The target is an antitoxin Xre-like helix-turn-helix domain-containing protein from an unclassified Clostridium, and this sequence may be just one domain of it: MKNDPVKQGRVFGEYEKLCGVRQGSAGKISLERQNVAPTQEQMAKGLGVDVRTLQRLKQLQTLSPDLQELISDGTVKYTTALSVWSKLSQEEQSKLIEDLGRDKIKSLTQKATEEYIQLYTNI

The binder is a nanobody, with this starting sequence: EVQLVESGGGLVQTGDSLRLSCAASGSSFPITVSAWFRQAPGKQRELVARVLSDGTINYADFAKVRFTISRDTAKQTVYLQMSSLRPEDTAVYYCAVTIRGTLYWGQGTQVTVSS

The site lies toward the target's C terminus, on helices spanning Glu92 to Tyr120 and the loop that holds Thr121 and Ile123. The nanobody meets it with all three CDR loops and part of its framework. Residues are numbered sequentially along each chain, without an antibody numbering scheme.

Every structure and every effect on binding here is computed, not measured. Each trial mutates the parent sequence, meaning the best design so far, and is compared with it.

## Trial 1

In CDR2, Asn58 rests against the target's Ile123. With N58F, is predicted binding stronger or weaker?

Result: Much weaker. The variant has no reliable binding pose. Phenylalanine could suit an isoleucine neighbor chemically, so the likely problem is the bulk of its ring.

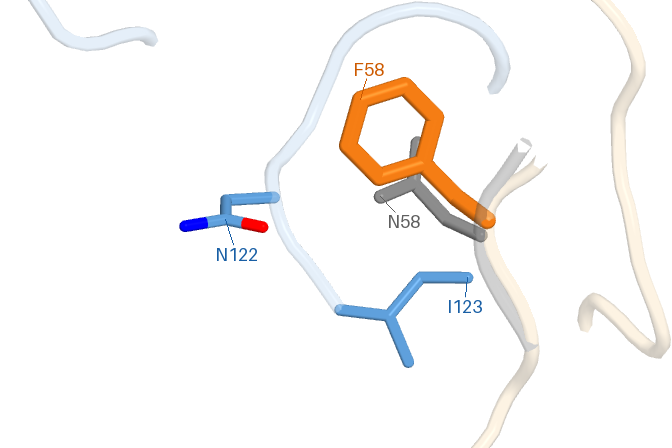
N58F, overlaid on the parent's pose near Asn122 and Ile123, with the old side chain gray, the new one orange and target residues blue. Only one of the repeated predictions is pictured each time, with dashes for its possible hydrogen bonds; the text follows the consensus of the predictions, so the two can differ.

## Trial 2

Leu103 in CDR3 packs against target Glu115, Tyr116 and Leu119, and its backbone hydrogen-bonds to Tyr116. Is L103V a good idea or a bad idea for binding?

Result: A bad idea; predicted binding drops, and the pose becomes uncertain. Valine is also hydrophobic, but is probably too short to fill the same space.

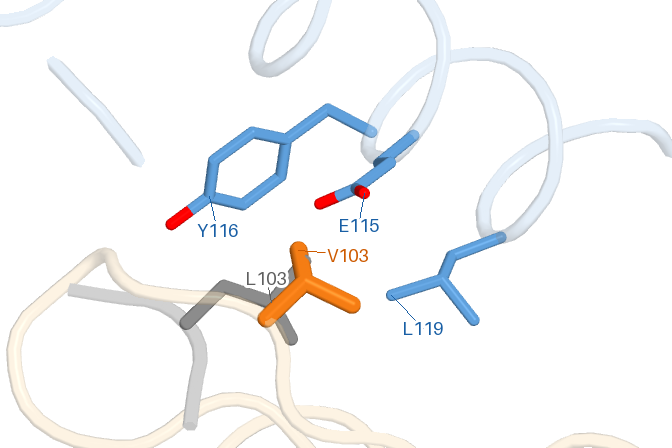
L103V with target Glu115, Tyr116 and Leu119.

## Trial 3

In CDR2, Leu52 packs against target Tyr120, Thr56 has no consistent partner, and Tyr59 grazes target Ile123. Does L52R/T56F/Y59F send predicted binding up, down, or leave it flat?

Result: Down, with no dependable pose. Putting a charge where leucine met an aromatic ring may be costly, though the three mutations cannot be separated.

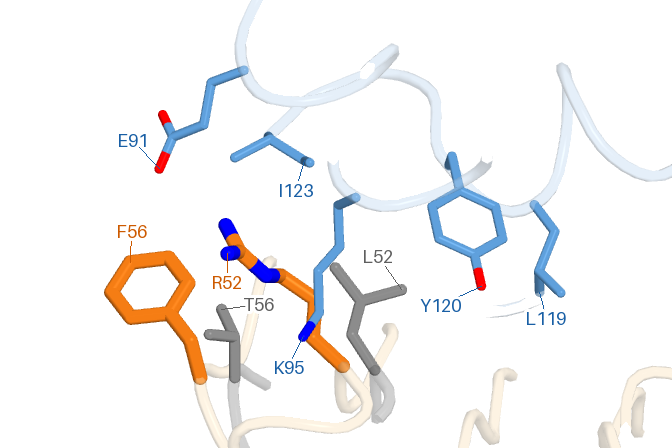
L52R/T56F with target Glu91, Lys95, Leu119, Tyr120 and Ile123.

## Trial 4

Ser53 in CDR2 hydrogen-bonds to the target's Asp99. Is the nanobody predicted to bind better with S53K?

Result: Yes, better, and S53K enters the parent sequence. Lys53 packs against Asp99 in place of the hydrogen bond. A positive charge beside an acidic residue plausibly helps, although no salt bridge appears.

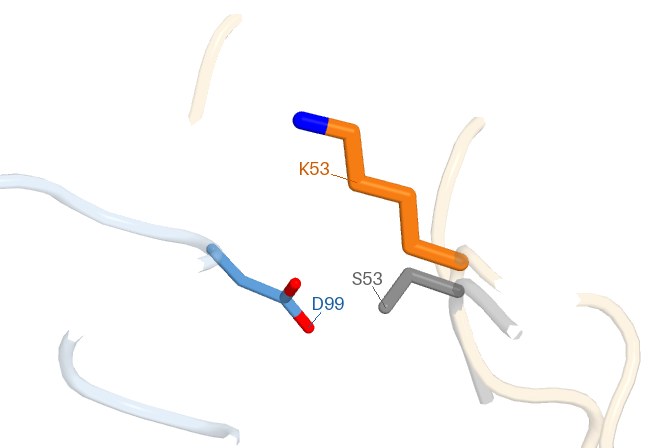
S53K beside target Asp99.

## Trial 5

Arg50 in CDR2 hydrogen-bonds to the target backbone at Leu119, Tyr120 and Thr121, and lies against Tyr120. Is R50L expected to be deleterious to binding?

Result: Yes, severely, and no clear pose remains. Arginine's guanidinium group can donate hydrogen bonds to the carbonyls exposed at a helix end, which leucine cannot do.

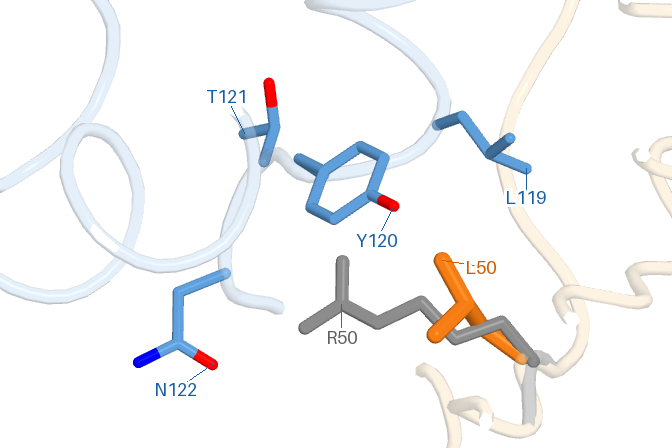
R50L, overlaid on the parent's pose, with target Leu119 through Asn122.

## Trial 6

R50M replaces the same arginine, which holds the target backbone from Leu119 to Thr121, with a long, flexible, uncharged side chain. Is predicted binding stronger or weaker?

Result: Far weaker, without a trustworthy pose. Methionine mimics arginine's stalk but lacks its polar tip, so length and packing seem insufficient.

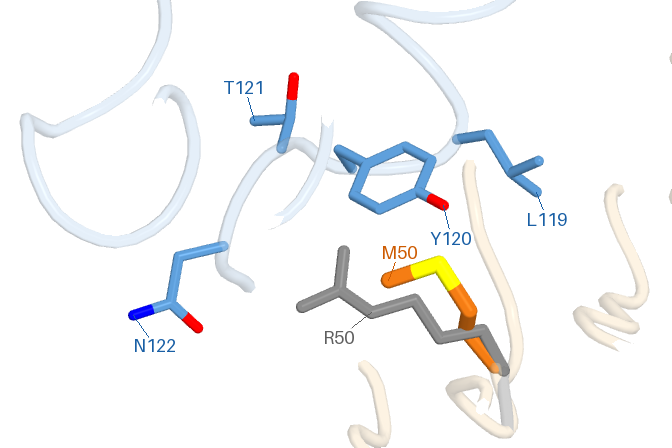
R50M, overlaid on the parent's pose, with target Leu119 through Asn122.

## Trial 7

R50W puts an aromatic ring where Arg50 meets target Tyr120 and the neighboring backbone. Good idea or bad idea?

Result: A bad idea; predicted affinity falls sharply and the pose is unresolved. Tryptophan has an NH donor, but its rigid, neutral ring probably cannot reproduce arginine's spread of hydrogen bonds.

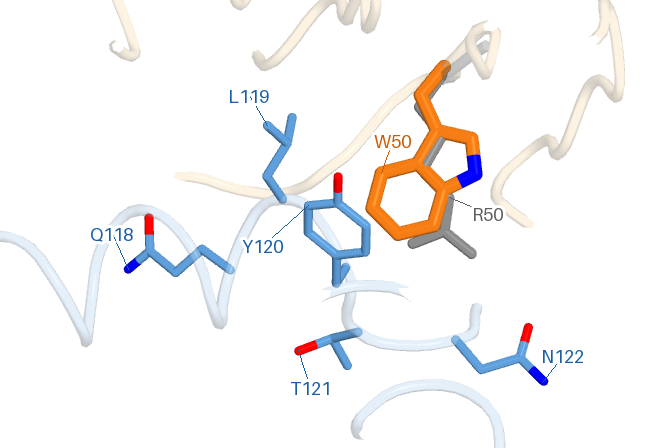
R50W, overlaid on the parent's pose, with target Gln118 through Asn122.

## Trial 8

In CDR3, Gly101 and Leu103 hydrogen-bond through their backbones to target Tyr116, Leu103 also packs against Glu115 and Tyr116, and Thr102 hydrogen-bonds to target Lys104. With G101S/T102I/L103M, is predicted binding up, down, or flat?

Result: Far down, with no convincing pose. Isoleucine lacks the hydroxyl that threonine can offer Lys104, and the neighboring mutations may disturb the loop's fit. Any of them could contribute.

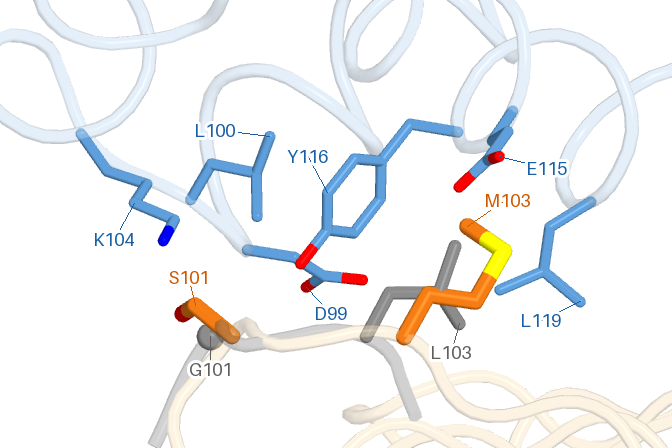
G101S/L103M with target Asp99, Leu100, Lys104, Glu115, Tyr116 and Leu119.

## Trial 9

Gly101 touches the target through a backbone hydrogen bond to Tyr116. Is the nanobody predicted to bind better with G101A?

Result: Yes, better, and G101A joins S53K in the parent sequence. Ala101 keeps the hydrogen bond and adds packing against target Leu100. Its methyl group probably fills a small hydrophobic gap and may also steady the loop.

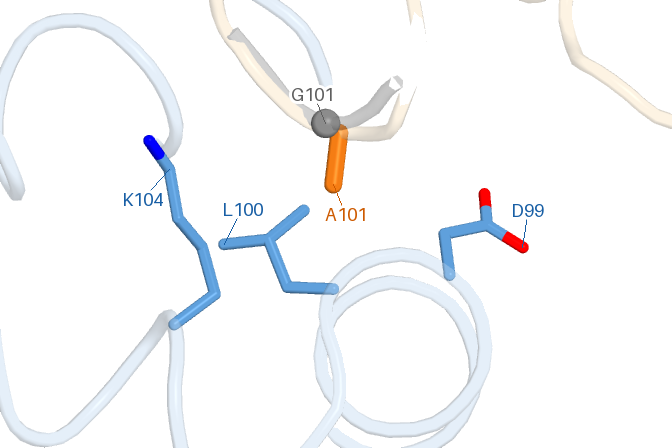
G101A with target Asp99, Leu100 and Lys104.

## Trial 10

The binder's Leu52 packs against target Tyr120, Ala101 against Leu100, and Leu103 against Glu115 and Tyr116. The latter two also make backbone hydrogen bonds to Tyr116. Is L52R/A101G/L103F expected to be deleterious?

Result: Yes, strongly, leaving no reliable pose. Returning to glycine undoes a predicted gain, while Arg52 and the larger Phe103 may each add to the loss.

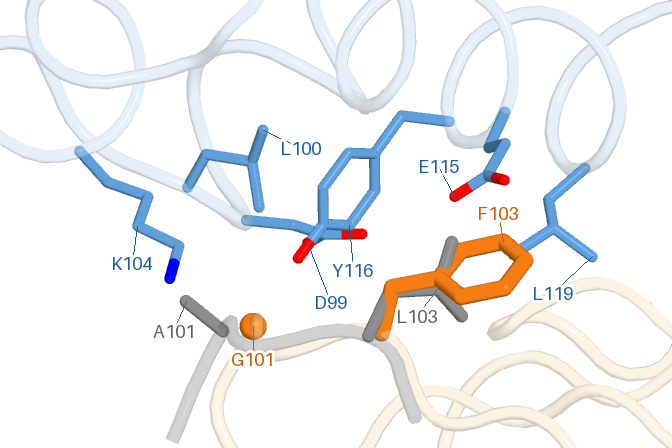
A101G/L103F with target Asp99, Leu100, Lys104, Glu115, Tyr116 and Leu119.

## Trial 11

In CDR2, Lys53 lies against target Asp99, Asp54 forms a salt bridge with Lys95, and Tyr59 brushes Ile123. With K53N/D54A/Y59W, is predicted binding stronger or weaker?

Result: Much weaker, and the pose is uncertain. The loop loses charges that complement both Asp99 and Lys95, a plausible cause, though Trp59 may share the blame.

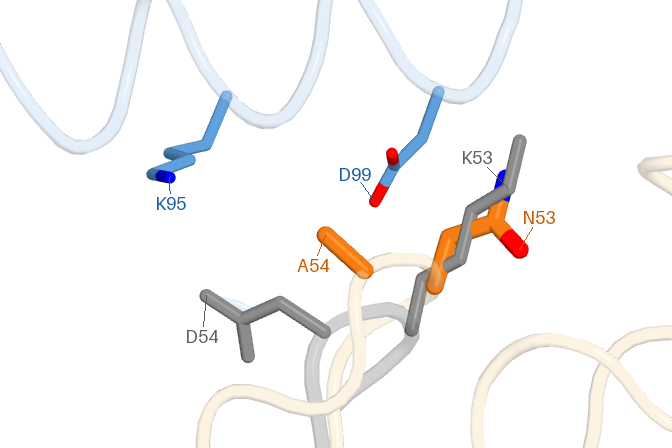
K53N/D54A with target Lys95 and Asp99.

## Trial 12

N58S shortens the binder's Asn58, which rests on target Ile123. Good idea or bad idea?

Result: Neither, really. Predicted binding holds steady, and the parent keeps Asn58. Ser58 still packs against Ile123, and elsewhere framework Arg45 gains a backbone hydrogen bond to target Gln118. Taken with N58F, this suggests that modest size matters more here than the amide group.

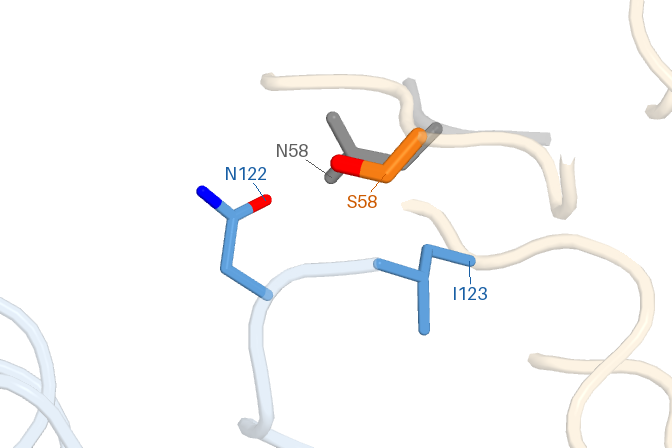
N58S with target Asn122 and Ile123.

## Trial 13

In the parent that now carries Ala101, Arg50 hydrogen-bonds to the backbone of target Leu119 and Thr121 and packs against Tyr120. In this setting, does R50W move predicted binding up, down, or not at all?

Result: Steeply down, again with no settled pose. The added CDR3 packing apparently cannot make up for losing arginine's hydrogen bonds.

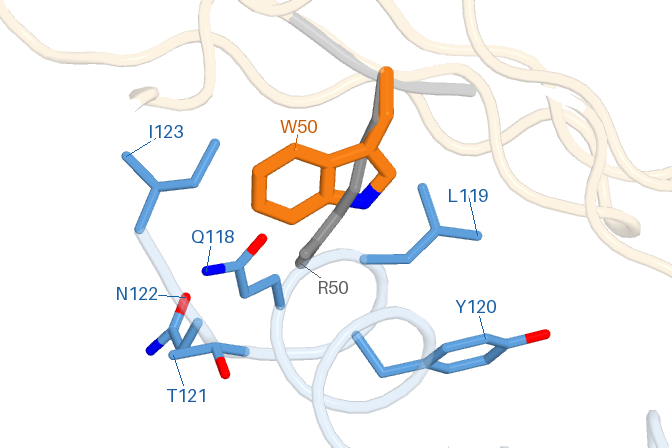
R50W, overlaid on the parent's pose, with target Gln118 through Ile123.

## Trial 14

Arg50 holds the target backbone around Tyr120, Lys53 rests on Asp99, and Thr98 in CDR3 lightly touches Tyr116 and Leu119. Is the nanobody predicted to bind better with R50F/K53Y/T98L?

Result: No, far worse, with no dependable pose. Phenylalanine cannot donate a side-chain hydrogen bond, and the earlier Arg50 mutations suggest that this could be enough. Little can be inferred about Tyr53 or Leu98.

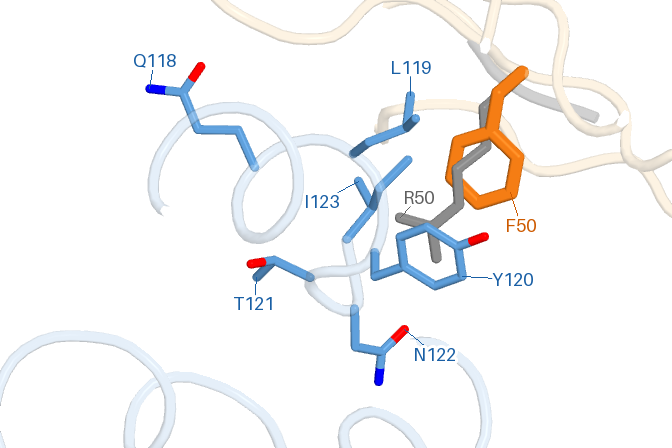
R50F, overlaid on the parent's pose, with target Gln118 through Ile123.

## Trial 15

Ser34 in CDR1 has no lasting target contact, Lys53 packs against target Asp99, and Thr98 grazes Tyr116 and Leu119. Is S34T/K53G/T98V expected to be deleterious?

Result: No; it is predicted to be advantageous, and all three mutations enter the parent sequence. Gly53 hydrogen-bonds to Asp99 through its backbone, Val98 skims target Leu100 and Leu119, and Thr34 still has no regular partner.

Nearby, the binder's Val33 shifts from Leu119 to Asp99, Asp54 adds packing against Lys95, and Thr56 gains a hydrogen bond to that lysine. Removing the side chain at 53 may let CDR2 settle closer to the helix, but no mutation can be credited alone.

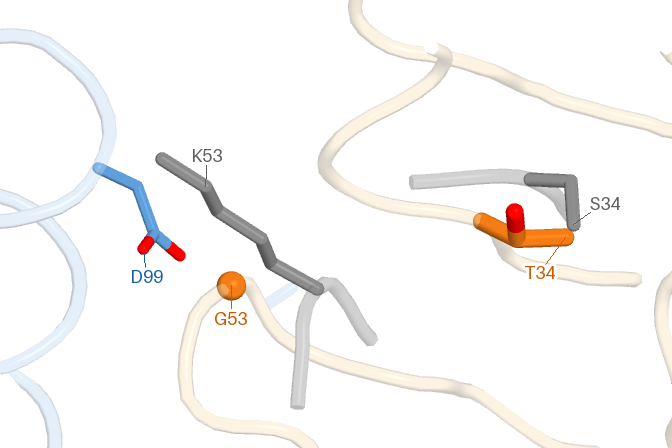
S34T/K53G with target Asp99.

## Trial 16

Arg50 binds the target backbone from Leu119 to Thr121, Asp54 packs against Lys95 and forms a salt bridge with it, and Tyr59 just reaches Ile123. With R50L/D54Y/Y59F, is predicted binding stronger or weaker?

Result: Far weaker, and no clear pose emerges. R50L alone caused a large predicted loss in an earlier parent, and removing the Asp54 charge may compound it.

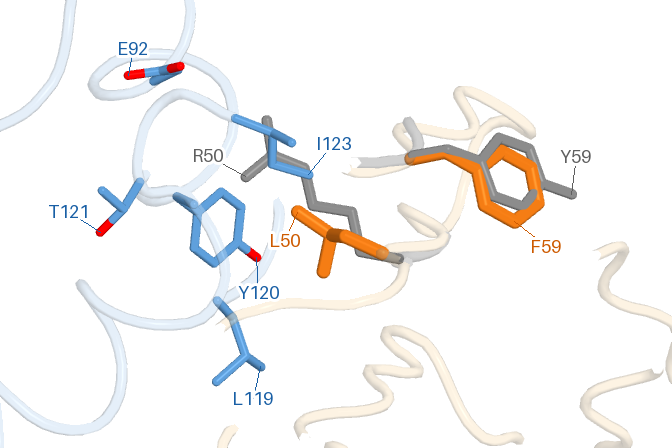
R50L/Y59F, overlaid on the parent's pose, with target Glu92, Leu119, Tyr120, Thr121 and Ile123.

## Trial 17

Ala35 in CDR1 brushes target Leu119, Thr56 hydrogen-bonds to Lys95, and Tyr59 grazes Ile123. Is A35D/T56Y/Y59V a good idea or a bad idea?

Result: A bad idea; predicted binding drops heavily and the pose is unreliable. Asp35 would put a charge beside a hydrophobic leucine, and Tyr56 may be too long to keep the bond to Lys95. Their shares, and that of Val59, are unknown.

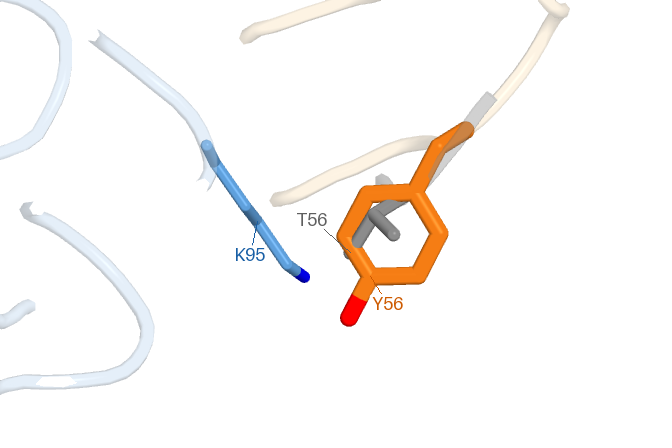
T56Y, overlaid on the parent's pose, beside target Lys95.

## Trial 18

The binder's Leu103 sits against target Glu115, Tyr116 and Leu119, with a backbone hydrogen bond to Tyr116. With L103K, is predicted binding up, down, or flat?

Result: Far down, with no trustworthy pose. Although Glu115 offers an opposite charge, lysine would also lie against Tyr116 and Leu119. Together with L103V, this suggests a need for both leucine's reach and its hydrophobicity.

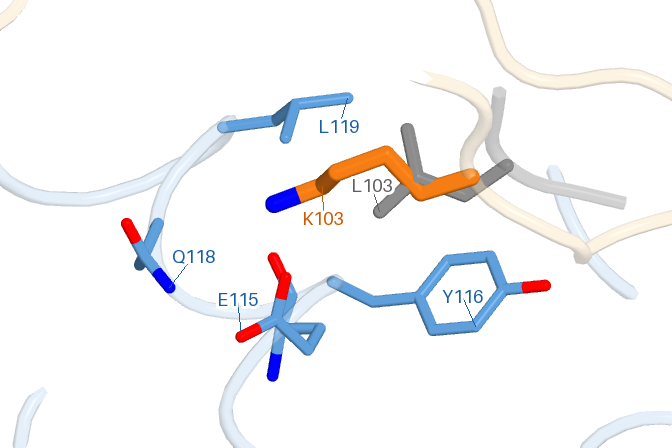
L103K, overlaid on the parent's pose, with target Glu115, Tyr116, Gln118 and Leu119.

## Trial 19

Gly53 makes a backbone hydrogen bond to target Asp99, and Tyr59 skims Ile123. Ala101 packs against Leu100 and Lys104, while its backbone bonds to Tyr116. Is the nanobody predicted to bind better with G53R/Y59W/A101D?

Result: No, much worse, and the pose is in doubt. Asp101 would press a charge against Leu100, perhaps outweighing any attraction to Lys104. Arg53 or Trp59 could also crowd the interface, though the earlier gain with lysine at 53 cautions against blaming size alone.

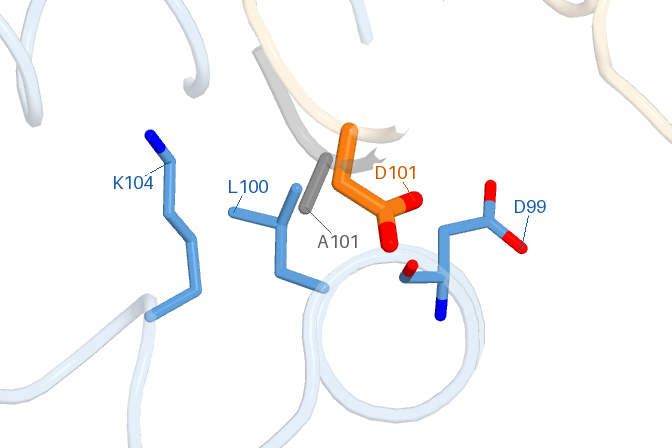
A101D with target Asp99, Leu100 and Lys104.

## The best design

The best design comes from trial 15 and differs from the start by S34T/S53G/T98V/G101A. Its modelled interface is confident, and it is predicted to bind far better than the starting nanobody.

Its sequence is: EVQLVESGGGLVQTGDSLRLSCAASGSSFPITVTAWFRQAPGKQRELVARVLGDGTINYADFAKVRFTISRDTAKQTVYLQMSSLRPEDTAVYYCAVVIRATLYWGQGTQVTVSS

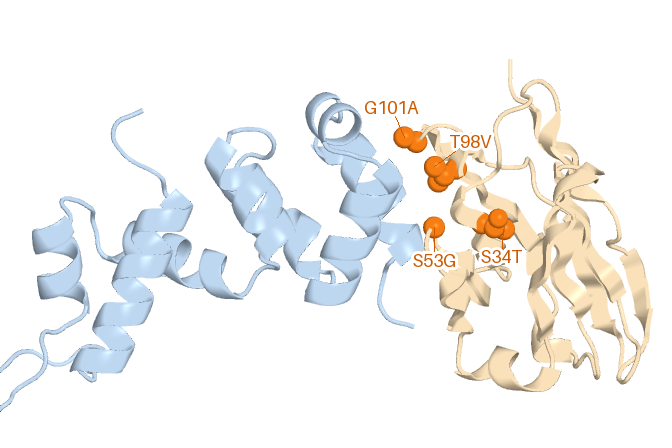
The whole final complex, with the target pale blue, the binder pale orange and side chains that differ from the start as orange spheres.

## What this target wants

The predictions most clearly favor arginine at binder position 50, donating hydrogen bonds to the target backbone from Leu119 to Thr121. In CDR3, they favor leucine at 103 against Glu115, Tyr116 and Leu119, and alanine at 101 against Leu100. Both residues bond to Tyr116 through their backbones, while Thr102 hydrogen-bonds to Lys104.

In CDR2, the favored arrangement has Leu52 on the target's Tyr120, Gly53 close to Asp99, and the acidic Asp54 and polar Thr56 engaging Lys95. Support for these choices is less direct, since it comes from combined mutations. Position 58 accepts a small polar residue, either asparagine or serine.

The remaining contacts go untested: the binder's Val33 on Asp99, and framework Phe37 on Gln118 and Leu119, Arg45 on Gln118, Leu47 on Ile123 and Trp105 on Glu115.

The predictions disfavor hydrophobic or aromatic replacements for Arg50, a bulky ring at 58, and a shorter or charged side chain at 103. More tentatively, they argue against removing the charge at 54 or adding one at 35, 52 or 101.